# Nanobody variants against a *Paenibacillus* gamma-glutamylcyclotransferase

The target was gamma-glutamylcyclotransferase from *Paenibacillus*.

Target sequence: MISVFVYGTLLVGESNHYVVEPYLLSVTTGAVRGSLYQVGDYPALALPAEPDDERIVIGEWLKVTEEGLSAMDILEDYYGPGQTNEYERVWIRDRNGLHEGWVYIWTDVSGLTEITSGSWKAR

Starting nanobody, numbered sequentially along the chain: QLQLVESGGGLVQAGGSLRLSCTASGSANRMGWFRQGPGKEREFVAVINVDTGSTYYVDSVKGRFTISRDNAKNTLYLQMNSLKSEDTAVYYCAAKEYGGKRYFQYWGKGTRVTVSS

Backbone model:
């Protein structure tokens, strides 16, 4: 079982959820430290820039099979460490300390509009 | 509508090689190969990002299969080496257009690969 934090088009009820649905074992709501940005029709998460950055992104922890992780990697244009990737895949913990796993992030959000709510669904 | 036509499937002995081709009728952002073995669900094999050339493979084919693209011919290839009986499947070409919200939107009809022991 592999845990992945999602916060955009892969959320339950969002446009790309069907990509992971065949491989989905469970869903739990969650929140991580970070900030959320608009990238056209989908968002990107940036990790906290400083230790005192208290911004929060709201999303869901998906438990998936290995095939599910591969489907998400392909959707997010992630080809592995050191490759040219649109999203990078890194390890992160929920604010509540009860969940940890993978998340897809952008390392450079310069010039993008922040989704100040921290929530794709509430944007 | 983007059309995808696969070719190159056939019967091959274990340890052998085949090269699959897929000709696309238009531009794609990403192109890839999936396969469906007997009694199995369709599974991912390989993808290439058309703009960057980056590639991603399922672990079971890594080091044996190579995905590539000829931009001038708008043709995707899958070079399959060191074939195993487990590689027996119908192989499908798939493509994603620029700007789409969907995963892979377009699919070929498939080409059959049979690996005999």

All structures and effects on binding were computed rather than measured, and reflect a prediction of the interface.

## CDR1, CDR2 and the target loop around D77

The first variant, N29->Y, was predicted to bind far more weakly than the starting design, which served as the template. Binder N29, in CDR1, had made no lasting contact with the target, and the tyrosine variant could not be placed reliably, so the contacts left the loss unexplained.

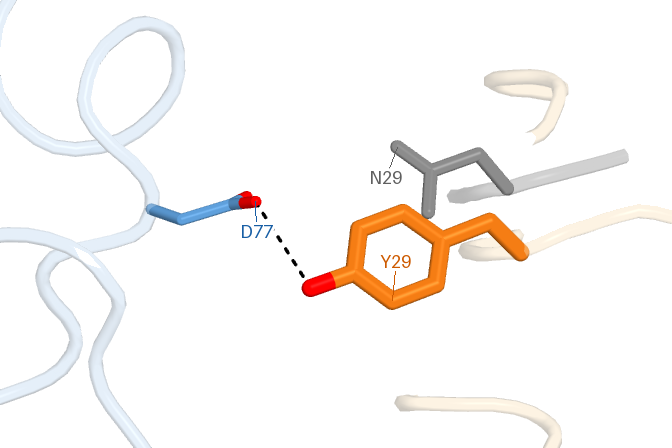
N29->Y beside target D77, with the old side chain in gray, the new one in orange and the target in blue. In every panel, a dashed line is a polar contact in that particular model; some don't hold up in repeat predictions, and the text doesn't count them.

Combining R30->E with N49->Y gave a much poorer predicted binder. Both original residues had engaged target D77, R30 through a salt bridge and N49 through a hydrogen bond, and R30 had also bonded to the backbone of target I74. No dependable complex emerged. Glutamate might have repelled D77, but its effect could not be separated from that of the tyrosine.

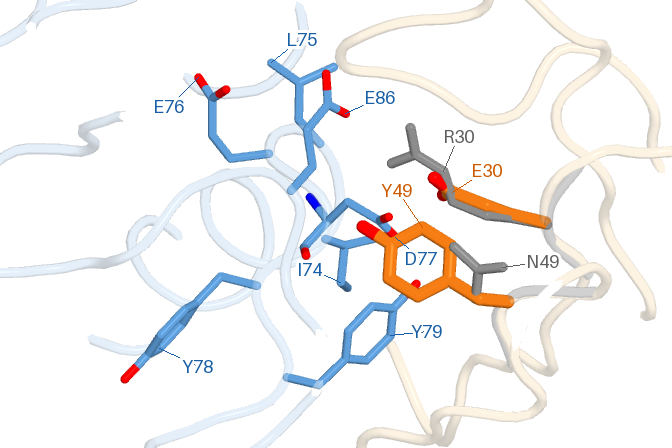
R30->E and N49->Y laid onto the template's pose, near target I74, D77 and Y79.

The CDR2 replacement T52->G came out far behind in the prediction. The threonine had rested against target T84, and without it the binding orientation became uncertain. Glycine removed that side chain and may also have loosened the loop.

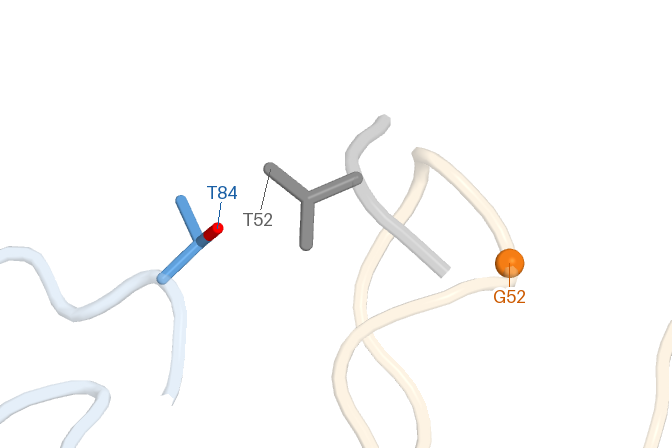
T52->G laid onto the template's pose, beside target T84.

A variant carrying R30->M and R102->S was predicted to bind much more weakly. Binder R102, in CDR3, had only grazed target N16 and Y18, whereas R30 had supplied a salt bridge to target D77 that methionine could not form. That loss was a plausible cause, although the paired replacements and an unresolved pose left it unproven.

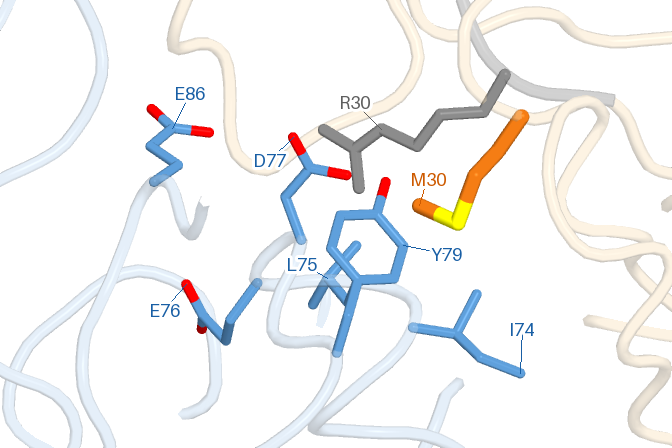
R30->M near target I74, D77 and Y79.

With S54->K and K101->G, the nanobody fell far behind in the prediction, and the starting design remained the template. S54 had lain against target Y79 and hydrogen-bonded to the T84 backbone, while K101 had touched target D41. The variant found no clear position on the target; crowding in CDR2 or a more flexible CDR3 could have been responsible.

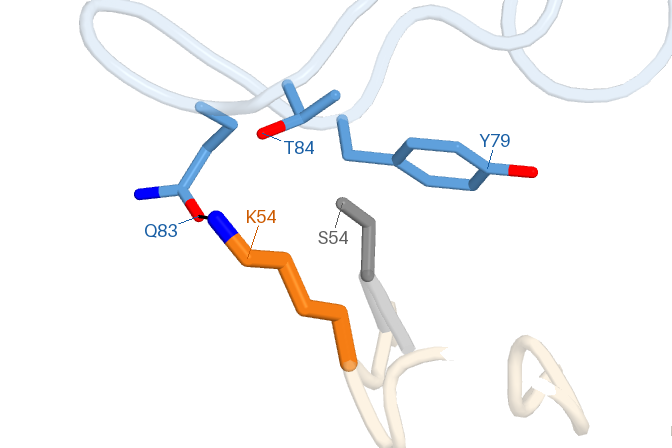
S54->K among target Y79, Q83 and T84.

## CDR3 and the surface around target L75

Y103->W was predicted to bind far more tightly and became the template. The tyrosine had contacted V19, I74 and L75 on two target helices, with a hydrogen bond from its backbone to target Y18. Tryptophan kept the three nonpolar contacts and added packing against target Y18 and A71. Its larger ring probably covered this hydrophobic patch more fully, outweighing the loss of the hydrogen bond and of the contact between binder K101 and target D41.

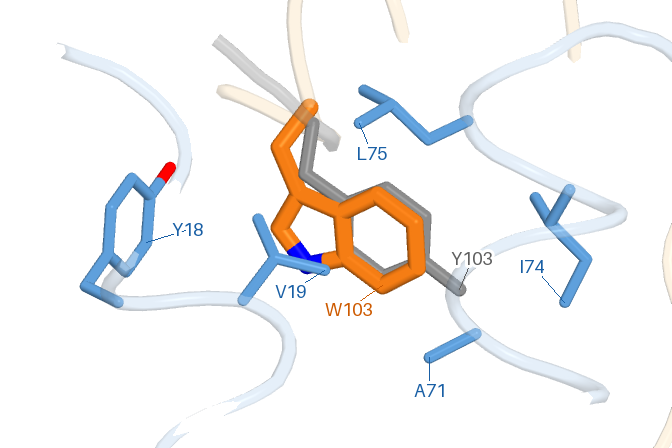
Y103->W with target Y18, V19, A71, I74 and L75.

K101->Q produced a much better predicted binder and was carried forward. In the template, the lysine had formed a salt bridge with target E76 and lain against Y42 and L75. Glutamine kept the Y42 contact and a backbone bond to target N16, hydrogen-bonded to target T9 and E76, and made a backbone-to-backbone bond with L75. Binder S54 and G100 also gained bonds to target Q83 and E86, respectively, although binder V47 eased away from I74. The wider hydrogen-bond network may have accounted for the gain.

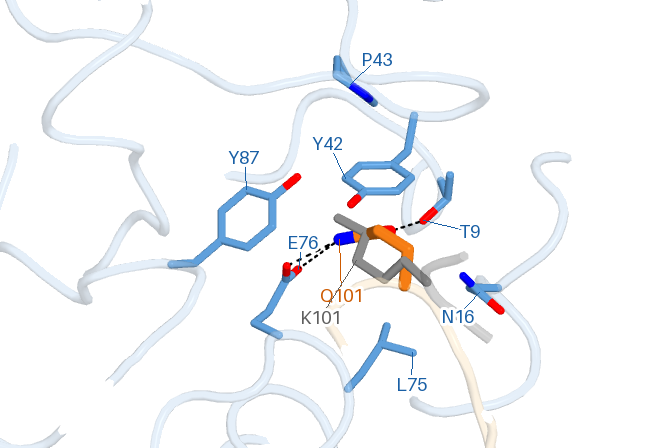
K101->Q with target T9, N16, Y42, L75 and E76.

G100->T left predicted binding essentially unchanged and was not retained. The glycine's backbone bond to target E86 gave way to threonine packing against target Y42, E86 and Y87. Elsewhere, binder K96 gained a salt bridge with target D77, while S54 lost its bond to target Q83. The gains and losses appeared to cancel.

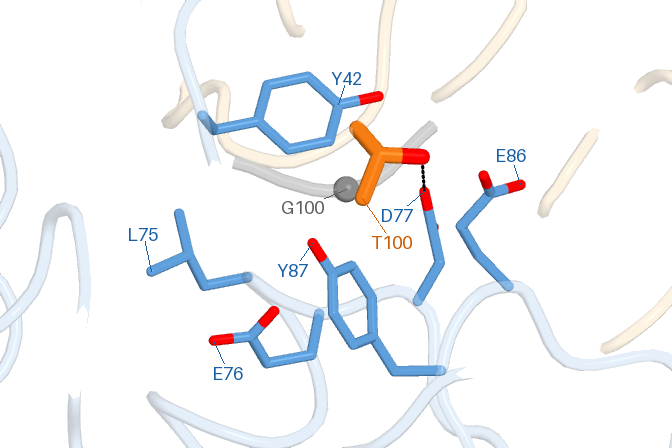
G100->T beside target Y42, E86 and Y87.

## The flanks of CDR2 and the tip of CDR3

Y56->G made the nanobody a far poorer predicted binder. Just beyond CDR2, the tyrosine had hydrogen-bonded to S70 and D73 on a target helix and packed against both, as well as against target Y79. Glycine kept only a glancing contact with Y79, suggesting that the ring and its hydroxyl had anchored this side of the interface.

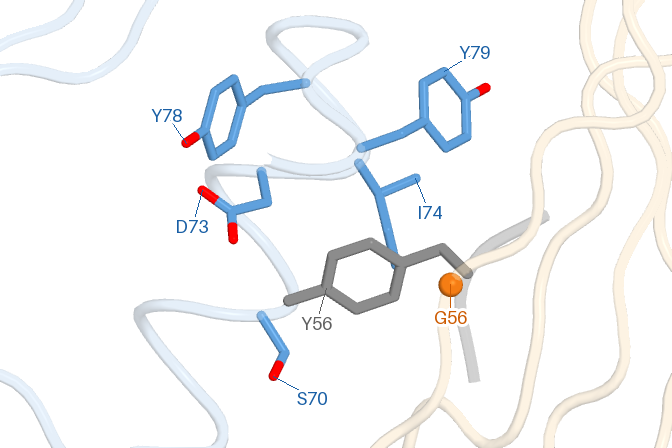
Y56->G facing target S70, D73 and Y79.

The S54->D variant came out about level in the prediction, so the template kept serine. Aspartate preserved the contact with target Y79, packed against Q83 instead of hydrogen-bonding to it, and bonded to the target backbone at T84. Binder Y56 lost its bond to target S70. A small polar residue seemed acceptable here even when negatively charged.

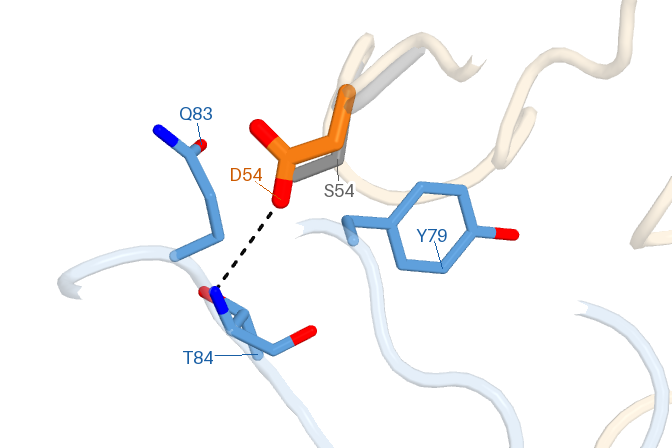
S54->D with target Y79, Q83 and T84.

Together, V47->W and G100->R were predicted to make binding much weaker. At the base of CDR2, tryptophan pressed against target I74 and Y79, which valine had only brushed. Arginine reached target Y42 and exchanged the glycine's backbone bond to E86 for a salt bridge. However, binder R30 and S54 lost their hydrogen bonds to target Y79 and Q83. The added bulk may have disturbed the surrounding fit, though neither replacement could be blamed alone.

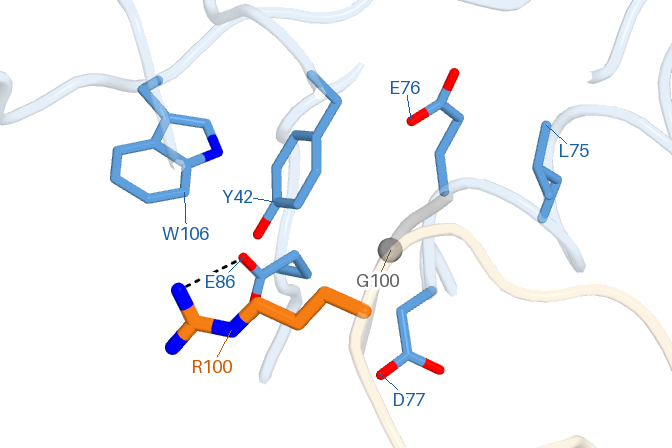
G100->R near target Y42, E76 and E86.

Y56->H came out behind the template in the prediction. Histidine still lay against target D73 and Y79, but lost contact with S70 and the hydrogen bond to D73. Its penalty was milder than that of glycine, consistent with a ring providing useful packing and the longer reach of tyrosine supplying the polar bonds.

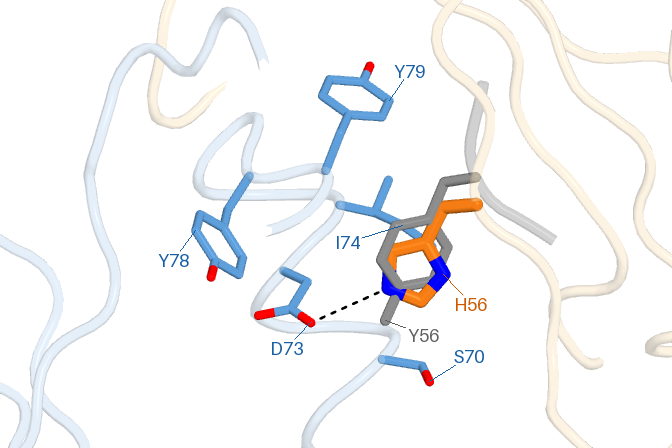
Y56->H facing target S70, D73 and Y79.

The variant combining Q101->K and R102->E was predicted to bind more tightly and became the template. The restored lysine traded the glutamine's bonds to target T9 and L75 for packing against L75, a salt bridge with E76 and a hydrogen bond to Y87. Position 102 lost its salt bridge with target D41, the glutamate merely skimming N16 and L75. Binder R30 and Y56 both gained contact with target I74.

Because this variant outranked a template that had itself beaten the K101, R102, W103 design, the series pointed to a benefit from R102->E alongside lysine. The glutamate's sparse contacts did not explain that benefit, which may have been indirect.

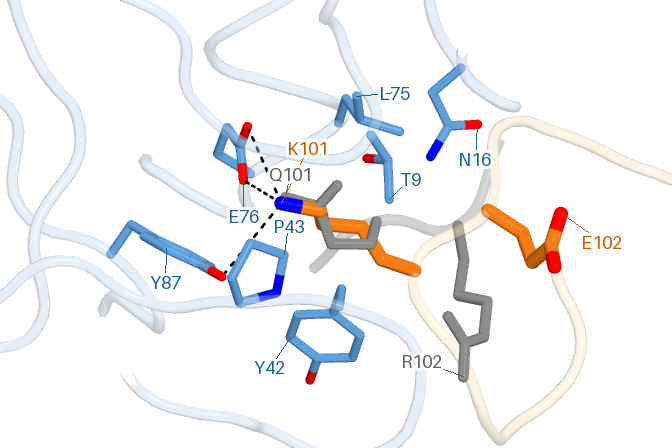
Q101->K and R102->E with target T9, N16, Y42, E76 and Y87.

## The surface around target I74 and Y79

V47->L yielded a poorer predicted binder. Leucine kept the valine's contact with target I74 and extended to Y79, but binder R30 and Y56 both lost their packing against I74, and the R30 hydrogen bond moved from the I74 backbone to Y79. Even this modest enlargement appeared to displace useful neighbours.

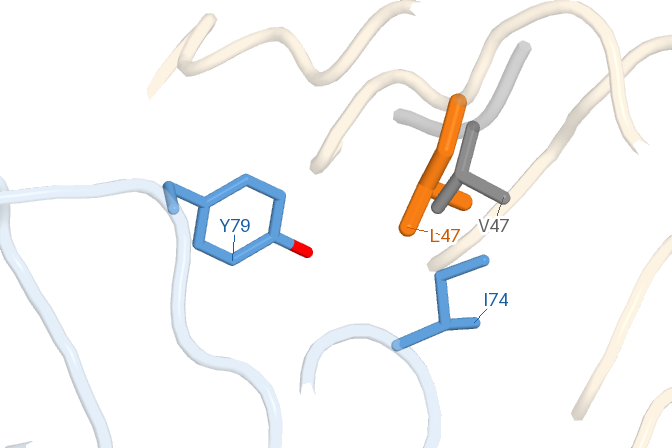
V47->L beside target I74 and Y79.

Pairing R30->Y with S54->H put the variant far behind in the prediction. Tyrosine contacted target I74 and Y79 but offered D77 a hydrogen bond in place of a salt bridge, while histidine scarcely reached Y79. The nanobody shifted, separating its F44 from target I74 and its T52 from target T84, and bringing its D59 near the like-charged target E67. Either replacement could have driven the movement.

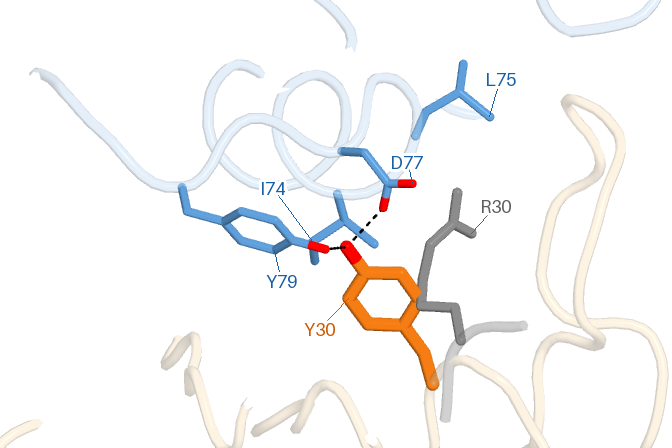
R30->Y with target I74, L75, D77 and Y79.

The variant with S54->Y and G100->N was predicted to bind far more weakly. The serine had sat against target Y79, and the glycine had made only faint contact with target Y42. No reliable pose remained to show new contacts, so crowding by either larger side chain was only a possible explanation.

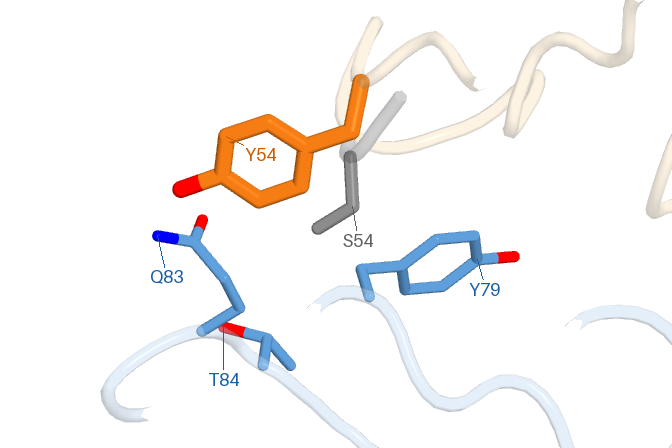
S54->Y near target Y79, Q83 and T84.

## The interface as a whole

The best design carried R102->E and Y103->W, with position 101 back at lysine, and was a far better predicted binder than the starting nanobody, with a confidently modelled interface.

Final sequence: QLQLVESGGGLVQAGGSLRLSCTASGSANRMGWFRQGPGKEREFVAVINVDTGSTYYVDSVKGRFTISRDNAKNTLYLQMNSLKSEDTAVYYCAAKEYGGKEWFQYWGKGTRVTVSS

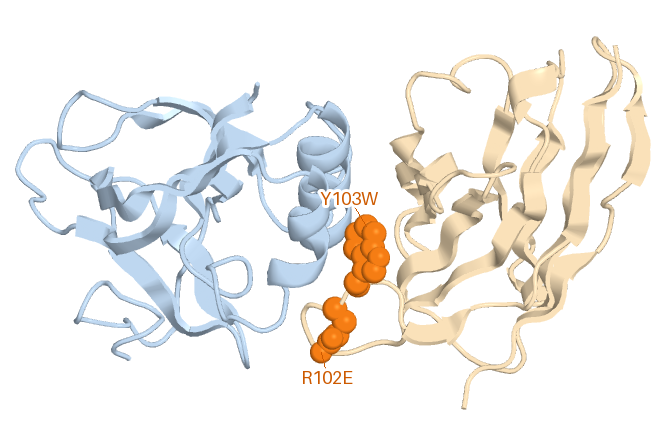
The whole final complex, with the target in pale blue, the binder in pale orange and the side chains from R102->E and Y103->W as orange spheres.

The predictions favored a binder that surrounded target I74 with nonpolar side chains, here F44, V47, W103 and F104. Tryptophan at binder position 103, spanning the patch from target Y18 and V19 to A71 and L75, was strongly preferred to tyrosine. Around this core, the favored design placed R30 against target D77 and Y56 against target S70, D73 and Y79, with compact residues at 49, 52 and 54 along the loop bearing Y79 and T84. Position 101 suited a long polar side chain reaching target E76: glutamine was preferred beside R102, but lysine beside E102 ranked highest.

The predictions disfavored glycine at 52 or 56, histidine at 56, tyrosine at 29 and enlargement of V47. Replacing R30 or putting a large residue at 54 also accompanied heavy losses, although only in paired variants. Extra contacts at one position brought no predicted advantage in several variants where neighbouring residues lost theirs.